The starting design is a nanobody against an outer membrane protein from Catalinimonas alkaloidigena. Every structure and binding effect described here is computed, and none is measured.

Target sequence: MAQTQGSTKPMKFGYTNVSYILSVMPESKQIESELGTYSRQLENQLKAKAEDFQSRVENYERGQTTMTAEARANTERELQQMQTQIQQFQQEAENNLQKKQMSLLEPVTEKISKAIRSVAEENGYTYIFNSDAGLGTTQILLHAPDEDNVTNLVLKKLGVQPPANATGASK

Starting nanobody, numbered sequentially rather than by an antibody scheme: EVQLQASGGGLVQAGGSLRLSCAASRSIGFFKLMGWYRQAPGKQRELVASIRSFYRTDYPDSVKGRFAISRDNAENTVYLQMNSLKPEDTAVYYCNTETYLGFQFWGQGTQVTVSS

Co-folded model of the target and the binder:
């Protein structure tokens, strides 16, 4: 007589907060420092361009009444070109900052994902949910037992110790 | 870990001015967004001014044209200049920062009282 082929394994659920894990990882502090430095460099360049433009506008306003119509038209065209270049610089700087943020975050979020998978496999979890609700989204876990929180297991897998006065995205 | 120290509050008559300061324990170039919020008794905390990357500022209509936010990277300090103050501006004012990864930190409040 053939044995029943199927088996039913009990489901085991865990949950964690990915934003909190990210906030206590040492890579996050380095990423924030790199983005802050990069942003400050771009802001200084933008400020210098804006100050140069403003100075040239003021010079034009003081001298325009003694200029020919042709000289005024040429100067106004040059000022408009400077303004356009400043706007383009700011747009490119904002885009580049965003791209740098995403590029720097990708390996860290992958590291967290791998640690969560390892925790699930080593401890027999069927599912591990992220409890991070994010702005404007409904919280996924309205109730869960404290023993299902795998955050400390994930931090241990990552080799990370939370600081005593941790601050950041987690509530 | 970031600590924020807000100061500069006090009592002022309507029409007057006040300048709030928020000193940070770390370089303010570290932060994507810095701002001031206020909370009057029995009301929700509301944004009053923010300054972000590339010197972009934002103000609600209730204070636009009267309040100005600025920052001094060398002093690690954000300022809120409040002009033409009205009794409805009376509140506890809090400074707040947000990092490029979205982590937020709050200072202790400073009381602003505007007498009619």
């Amino acid at each position: 007589m053939a044995q029943t082929q199927g088996s039913t394994k009990p489901m085991k659920f865990g949950y964690t907060n990915v934003s909190y894990i990210l906030s206590v990882m040492p890579e996050s502090k380095q990423i924030e420092s790199e983005l802050g430095t990069y942003s400050r460099q771009l802001e200084n360049q933008l400020k210098a361009k804006a100050e140069d433009f403003q100075s040239r506008v003021e010079n034009y306003e003081r001298g325009q009444t003694t200029m020919t119509a042709e000289a005024r038209a040429n100067t106004e065209r040059e000022l408009q070109q400077m303004q356009t270049q400043i706007q383009q610089f700011q747009q490119e700087a904002e885009n580049n900052l965003q791209k740098k943020q995403m590029s720097l975050l990708e390996p860290v979020t992958e590291k967290i994902s791998k640690a969560i998978r390892s925790v699930a496999e080593e401890n027999g979890y069927t599912y591990i949910f992220n409890s991070d609700a994010g702005l404007g989204t409904t919280q996924i876990l309205l109730h869960a037992p404290d023993e299902d929180n795998v955050t400390n297991l994930v931090l241990k897998k990552l080799g990370v110790q939370p600081p005593a006065n941790a601050t950041g995205a987690s509530k | 870990e970031v600590q924020l120290q807000a100061s500069g509050g006090g009592l002022v008559q309507a029409g007057g001015s006040l300048r709030l300061s928020c000193a940070a324990s770390r370089s303010i170039g570290f932060f994507k967004l810095m701002g001031w919020y206020r909370q009057a008794p029995g009301k929700q905390r509301e944004l009053v001014a923010s300054i972000r990357s590339f010197y972009r500022t934002d103000y609600p209509d209730s204070v636009k044209g009267r309040f100005a936010i600025s920052r001094d990277n060398a002093e690690n300090t954000v300022y809120l200049q409040m002009n033409s103050l009205k009794p409805e501006d009376t509140a506890v004012y809090y400074c707040n920062t947000e990092t490029y990864l979205g982590f937020q930190f709050w200072g202790q409040g400073t009381q602003v009282t505007v007498s009619s």

The nanobody sits against a helical surface. In CDR2, Phe54 lies among the target's Leu42, Glu43, Leu46, Ala93, Glu94 and Leu97. In CDR3, Tyr100 rests on target Leu35, Gly36, Ser39 and Leu97, Leu101 on target Ser28, Glu32 and Leu105, and Phe103 on target Leu22 and Ser23. The nanobody's Arg56 and Arg71 form salt bridges with target Glu94 and Glu43, respectively. This design is the first baseline, the best so far, from which each mutant is made and against which it is judged. Substitutions are always in the nanobody.

## Mutant 1: CDR2 and CDR3 aromatics

With Phe54Tyr/Phe103Trp/Phe105Lys, predicted affinity decreases. No reliable pose emerges, so the new contacts are unknown. Phe105 has no stable contact to lose, but the added hydroxyl at 54 or larger ring at 103 may disturb existing packing.

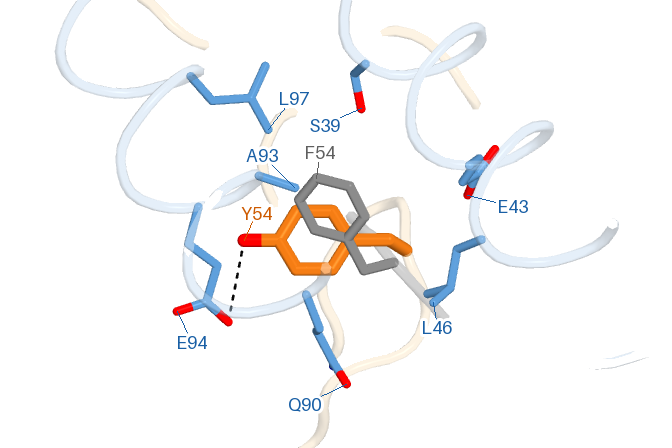
Phe54Tyr near target Glu43, Leu46 and Leu97, with the old side chain gray, the new one orange and target residues blue. These views use one predicted model apiece and draw its polar contacts as dashes; some don't hold up in repeat predictions, and the text doesn't count them.

## Mutant 2: positions 29, 55 and 56

Gly29Phe/Tyr55Phe/Arg56Ser lowers predicted affinity, and the complex cannot be modelled with confidence. Serine cannot keep the salt bridge to target Glu94, and a ring replaces glycine close to target Gly36 and Arg40. Either could matter, as could losing the hydroxyl at 55.

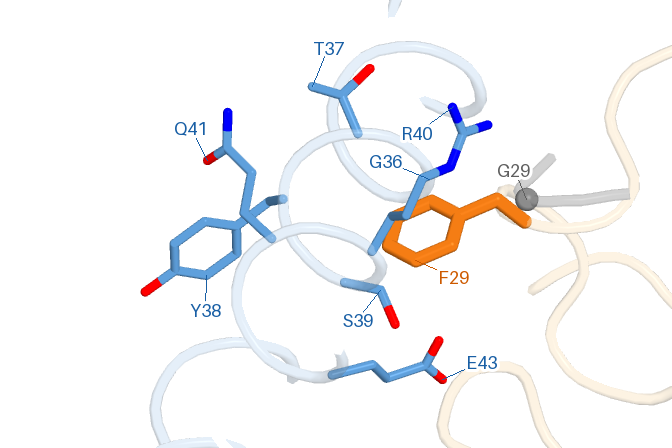
Gly29Phe, overlaid on the earlier pose, near target Gly36 and Arg40.

## Mutant 3: positions 54, 100 and 101

Predicted affinity decreases for Phe54Tyr/Tyr100Phe/Leu101Phe, whose placement is uncertain. Three packing residues change together, and phenylalanine at 100 lacks the hydroxyl for hydrogen bonding to target Ser39. Their separate effects are unresolved.

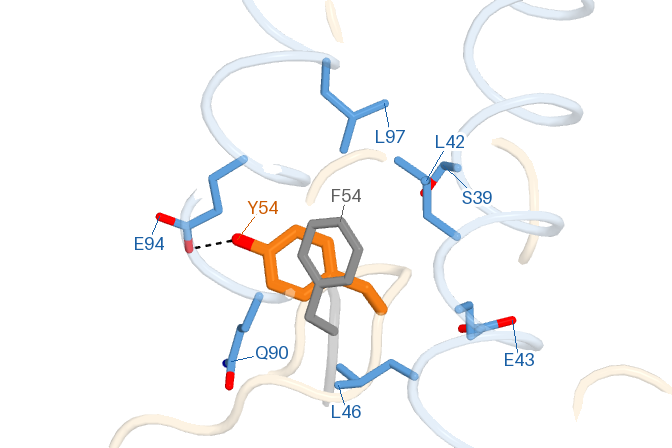
Phe54Tyr near target Leu42, Glu43 and Leu97.

## Mutant 4: position 52

Arg52Tyr decreases predicted affinity and leaves no dependable pose. The CDR2 arginine only grazes target Glu43, so direct contacts explain little. Its charge may complement this acidic area, or a ring may disturb the loop.

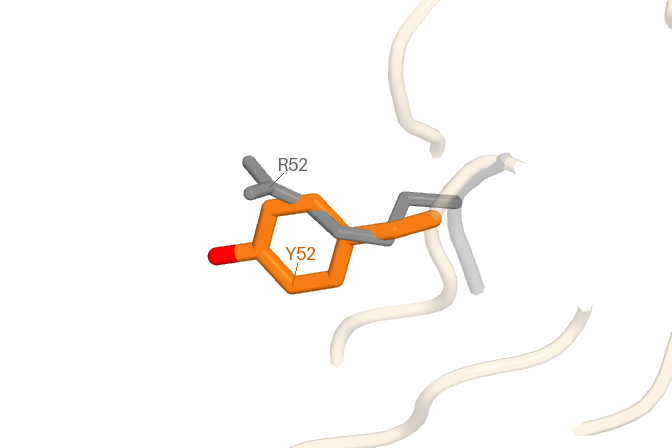
Arg52Tyr, with no target residue close enough to draw.

## Mutant 5: position 53

Ser53Val leaves predicted affinity about the same. Valine packs against target Leu97, which serine only brushes. The Phe54 backbone switches its hydrogen bond from target Glu43 to Gln90, and framework Asn73 gains one to target Glu43. The rearrangement brings no clear gain, and serine stays.

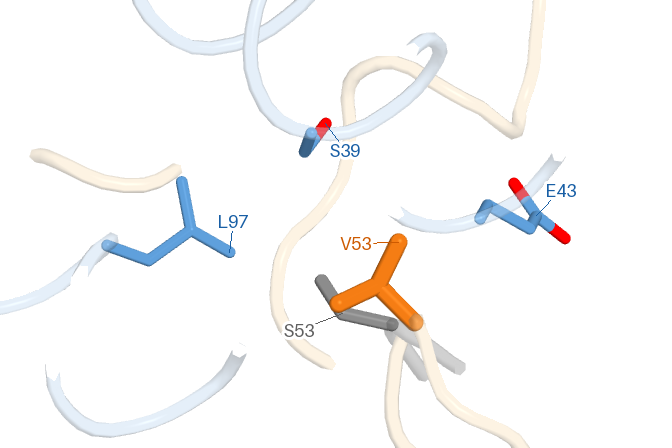
Ser53Val beside target Ser39, Glu43 and Leu97.

## Mutant 6: positions 53, 54 and 103

For Ser53Asn/Phe54His/Phe103Val, predicted affinity falls, with no convincing pose. Histidine brings polarity to a leucine-lined site, while valine has less reach toward target Leu22. Poorer hydrophobic packing is a plausible cause.

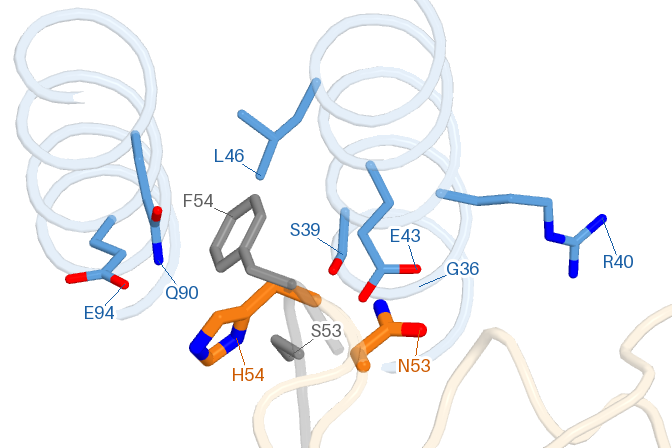
Phe54His and Ser53Asn, overlaid on the earlier pose, near target Ser39, Glu43 and Leu46.

## Mutant 7: positions 54, 56 and 103

Phe54Ser/Arg56His/Phe103Leu brings a decrease in predicted affinity. The new contacts cannot be established, but serine probably leaves much of the site at 54 unfilled, and mostly neutral histidine is a poor replacement in the salt bridge to target Glu94.

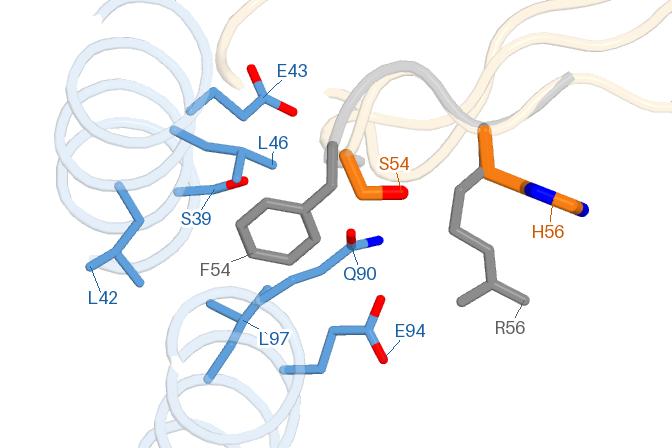
Phe54Ser and Arg56His, overlaid on the earlier pose, near target Leu42, Glu94 and Leu97.

## Mutant 8: positions 30, 54 and 100

With Phe30Arg/Phe54Leu/Tyr100Trp, predicted affinity increases greatly, and the pose shifts. Arg30 makes no stable contact, whereas phenylalanine rested on target Glu32. Leu54 keeps the old packing partners except target Leu46, and its backbone hydrogen bond moves from target Glu43 to Gln90. Trp100 gives up target Gly36 and Ser39 but packs against Leu35, Leu97 and Gln101, retaining the backbone hydrogen bond to the last.

The nanobody's Lys32, Ser53 and Tyr55 gain hydrogen bonds to target Gln101, Ser39 and Glu43, respectively, while its Leu101 leaves target Glu32 and Leu105. A smaller hydrophobe at 54 and a broader ring at 100 may seat the loops better, though no substitution can be credited alone. All three enter the new baseline.

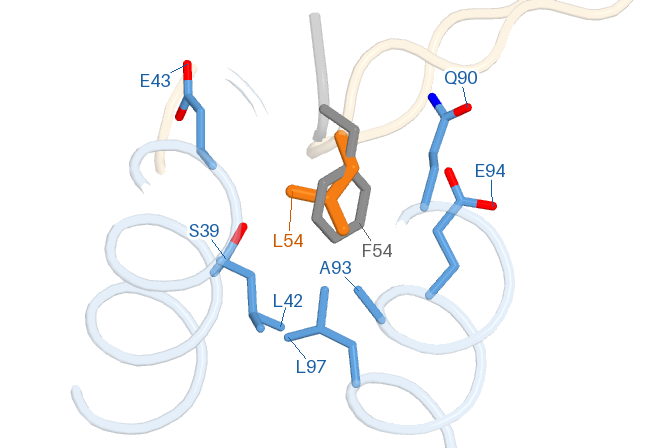
Phe54Leu among target Leu42, Glu43, Ala93, Glu94 and Leu97.

## Mutant 9: position 104

Predicted affinity is essentially unchanged by Gln104His. Histidine reaches Thr137 in a target loop, where glutamine has no stable contact, and nanobody Leu101 regains target Glu32. These contacts seem to add little, and glutamine is retained.

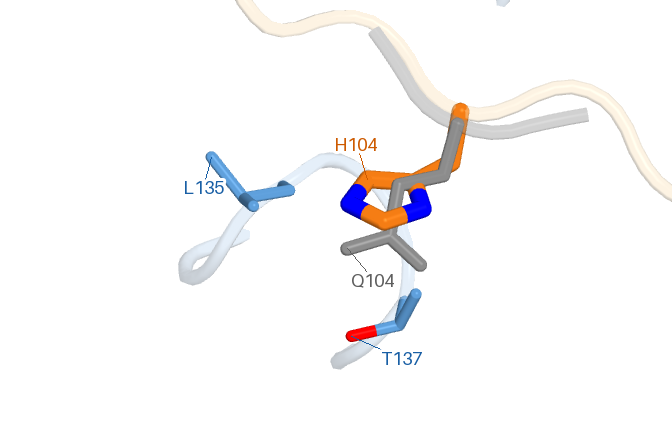
Gln104His near target Leu135 and Thr137.

## Mutant 10: positions 26, 100 and 101

Arg26His/Trp100Val/Leu101Tyr sharply decreases predicted affinity, leaving the binding mode unresolved. Valine is unlikely to span target Leu35, Leu97 and Gln101 as tryptophan does, and tyrosine may crowd target Ser28 and Ile31. Arg26, in CDR1, has only a marginal contact with target Glu32 to lose.

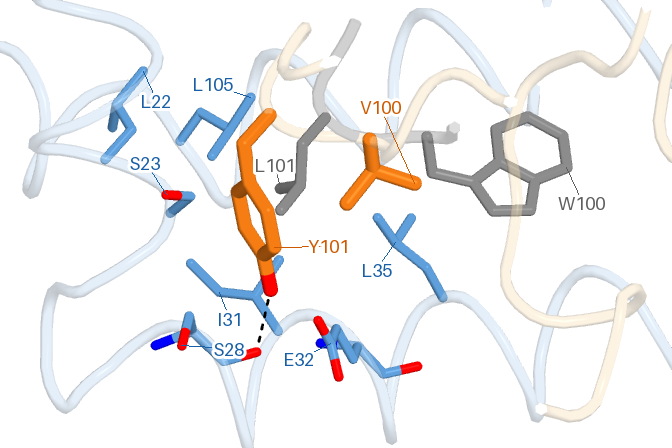
Leu101Tyr and Trp100Val near target Ser28, Ile31 and Leu35.

## Mutant 11: position 55

Tyr55Arg reduces predicted affinity. Tyrosine both packs against target Glu43 and hydrogen bonds to it, while arginine offers a salt bridge instead. Nanobody Leu101 also regains target Glu32. A flexible ion pair, costly to desolvate, may not compensate for the lost ring.

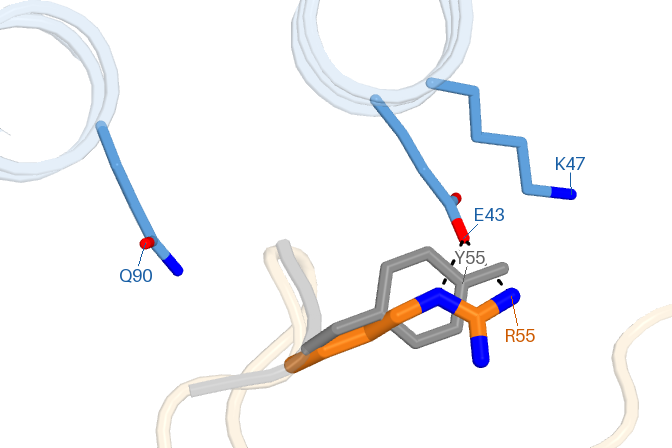
Tyr55Arg near target Glu43, Lys47 and Gln90.

## Mutant 12: position 102

Predicted affinity increases with Gly102Asn. Glycine makes no lasting contact, but asparagine hydrogen bonds to target Gln101 and packs against target Leu135, probably adding an anchor for CDR3. Nanobody Leu101 again meets target Glu32, but it also does so in mutants that do not improve. Asn102 joins the baseline.

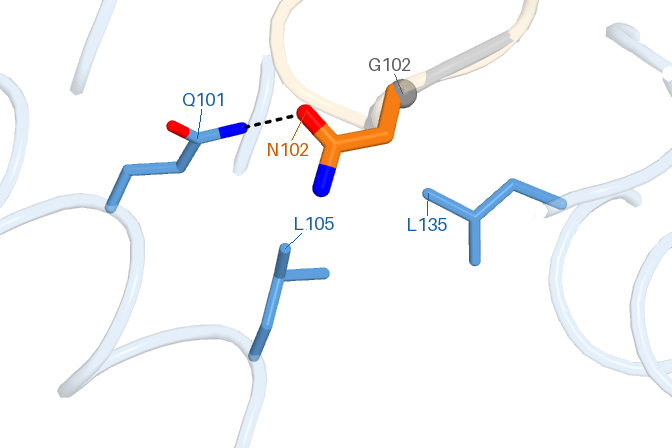
Gly102Asn beside target Gln101, Leu105 and Leu135.

## Mutant 13: position 29

Gly29Leu decreases predicted affinity. Leucine packs against target Arg40, where glycine has no stable contact, so the contacts do not explain the decline. CDR1 may need glycine's backbone freedom.

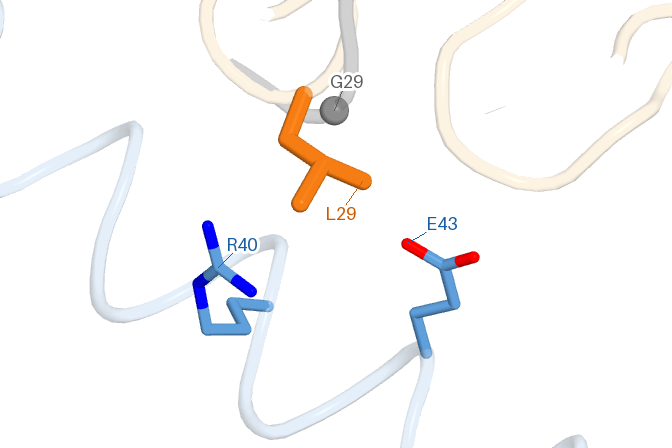
Gly29Leu near target Arg40 and Glu43.

## Mutant 14: positions 30, 52 and 55

Under Arg30Ser/Arg52Gln/Tyr55Arg, predicted affinity holds roughly steady. Position 30 remains marginal, Gln52 only skims the target Glu94 that arginine packs against, and Arg55 again pairs with target Glu43. Since Tyr55Arg alone is unfavorable on the previous baseline, its effect may depend on context. None of the three is kept.

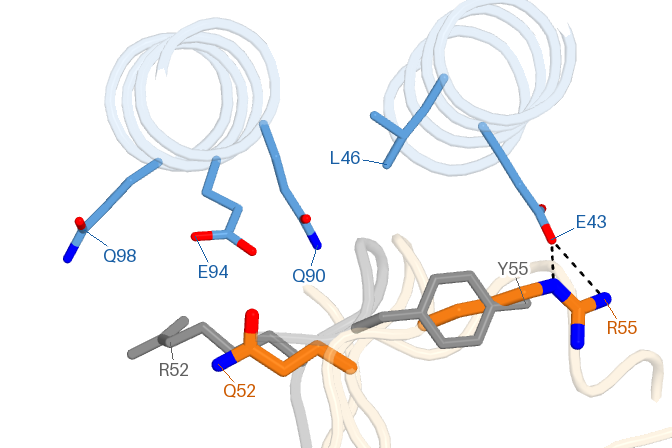
Tyr55Arg and Arg52Gln near target Glu43 and Glu94.

## Mutant 15: position 103

Phe103Leu makes little difference to predicted affinity. Leucine retains target Ser19 and Ser23 but loses Leu22, suggesting that this site does not require a ring. The baseline keeps phenylalanine.

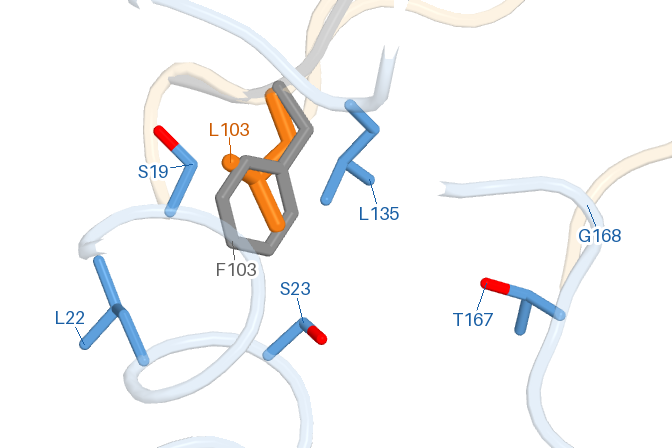
Phe103Leu near target Ser19, Leu22 and Ser23.

## Mutant 16: position 55

With Tyr55Trp, predicted affinity drops. Tryptophan packs against target Glu43 without hydrogen bonding to it, and the nanobody's Ser53 and Asn73 lose their bonds to target Ser39 and Glu43. Leu54 gains packing with target Leu46 and a backbone bond to Glu43, apparently too little to offset the disrupted polar network.

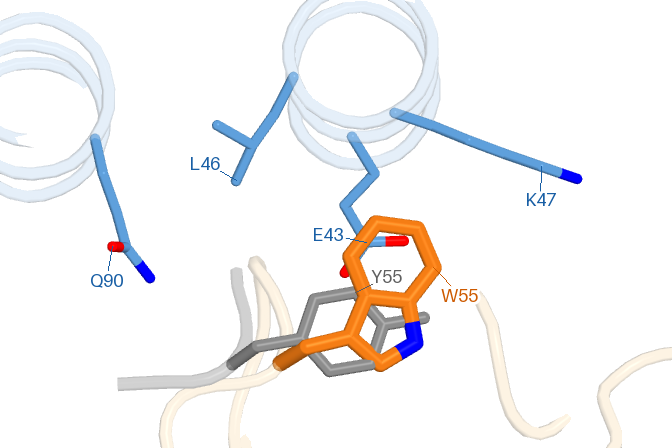
Tyr55Trp near target Glu43, Leu46 and Lys47.

## Mutant 17: positions 52, 54 and 102

A large decrease in predicted affinity follows Arg52Gln/Leu54His/Asn102Leu, with no trustworthy pose. Gln52 is tolerated in mutant 14, so suspicion falls on polar histidine among the target's leucines and on Leu102, whose side chain cannot hydrogen bond to target Gln101.

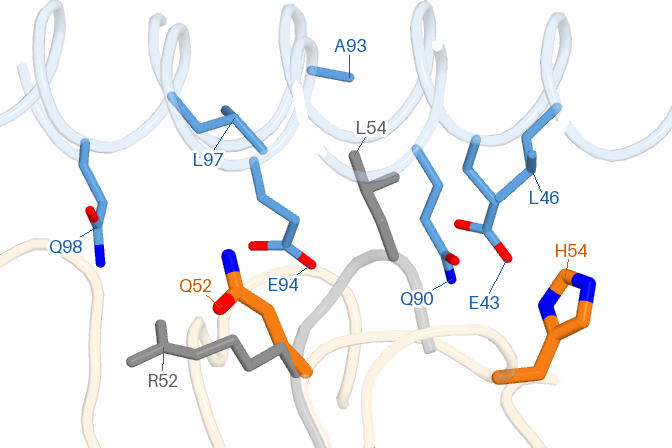
Leu54His and Arg52Gln, overlaid on the earlier pose, near target Glu43, Glu94 and Leu97.

## Mutant 18: positions 52, 54 and 102

Arg52Tyr/Leu54Phe/Asn102Gly lowers predicted affinity steeply, and its placement is unreliable. It removes the side chain contacting target Gln101 and Leu135 and repeats the unfavorable Tyr52, so the cost of restoring Phe54 cannot be separated out.

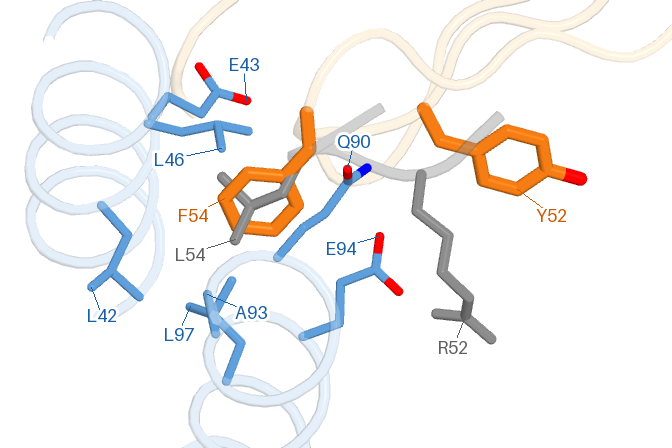
Leu54Phe and Arg52Tyr near target Leu42, Glu94 and Leu97.

## What the target favors

The best design is mutant 12, carrying Phe30Arg/Phe54Leu/Tyr100Trp/Gly102Asn. Its predicted affinity is far above that of the start, and its interface is modelled with moderate confidence.

Final sequence: EVQLQASGGGLVQAGGSLRLSCAASRSIGRFKLMGWYRQAPGKQRELVASIRSLYRTDYPDSVKGRFAISRDNAENTVYLQMNSLKPEDTAVYYCNTETWLNFQFWGQGTQVTVSS

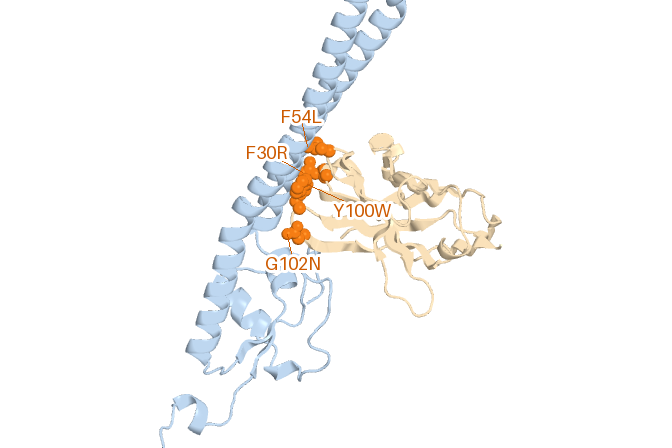
The final complex, with the target pale blue, the nanobody pale orange and side chains that differ from the start as orange spheres.

The predictions favor two hydrophobic anchors: leucine at nanobody position 54, against target Leu42, Ala93 and Leu97, and tryptophan at 100, against target Leu35, Leu97 and Gln101. Neither is tested alone. Nanobody Leu101 and Phe103 extend the packing along the helices, with leucine also acceptable at 103.

Around these anchors, the predictions favor well-placed hydrogen bonds: nanobody Asn102 to target Gln101, Tyr55 and Asn73 to target Glu43, and Ser53 to target Ser39. The evidence is most direct for asparagine at 102 and tyrosine at 55.

They disfavor tyrosine at nanobody position 52, a bulky residue at 29, and arginine or tryptophan as a lone substitution at 55. Combinations that put a polar side chain at 54 or valine at 100 also fare poorly. An added contact is not enough by itself, and appears most useful when it preserves the surrounding packing and hydrogen bonds.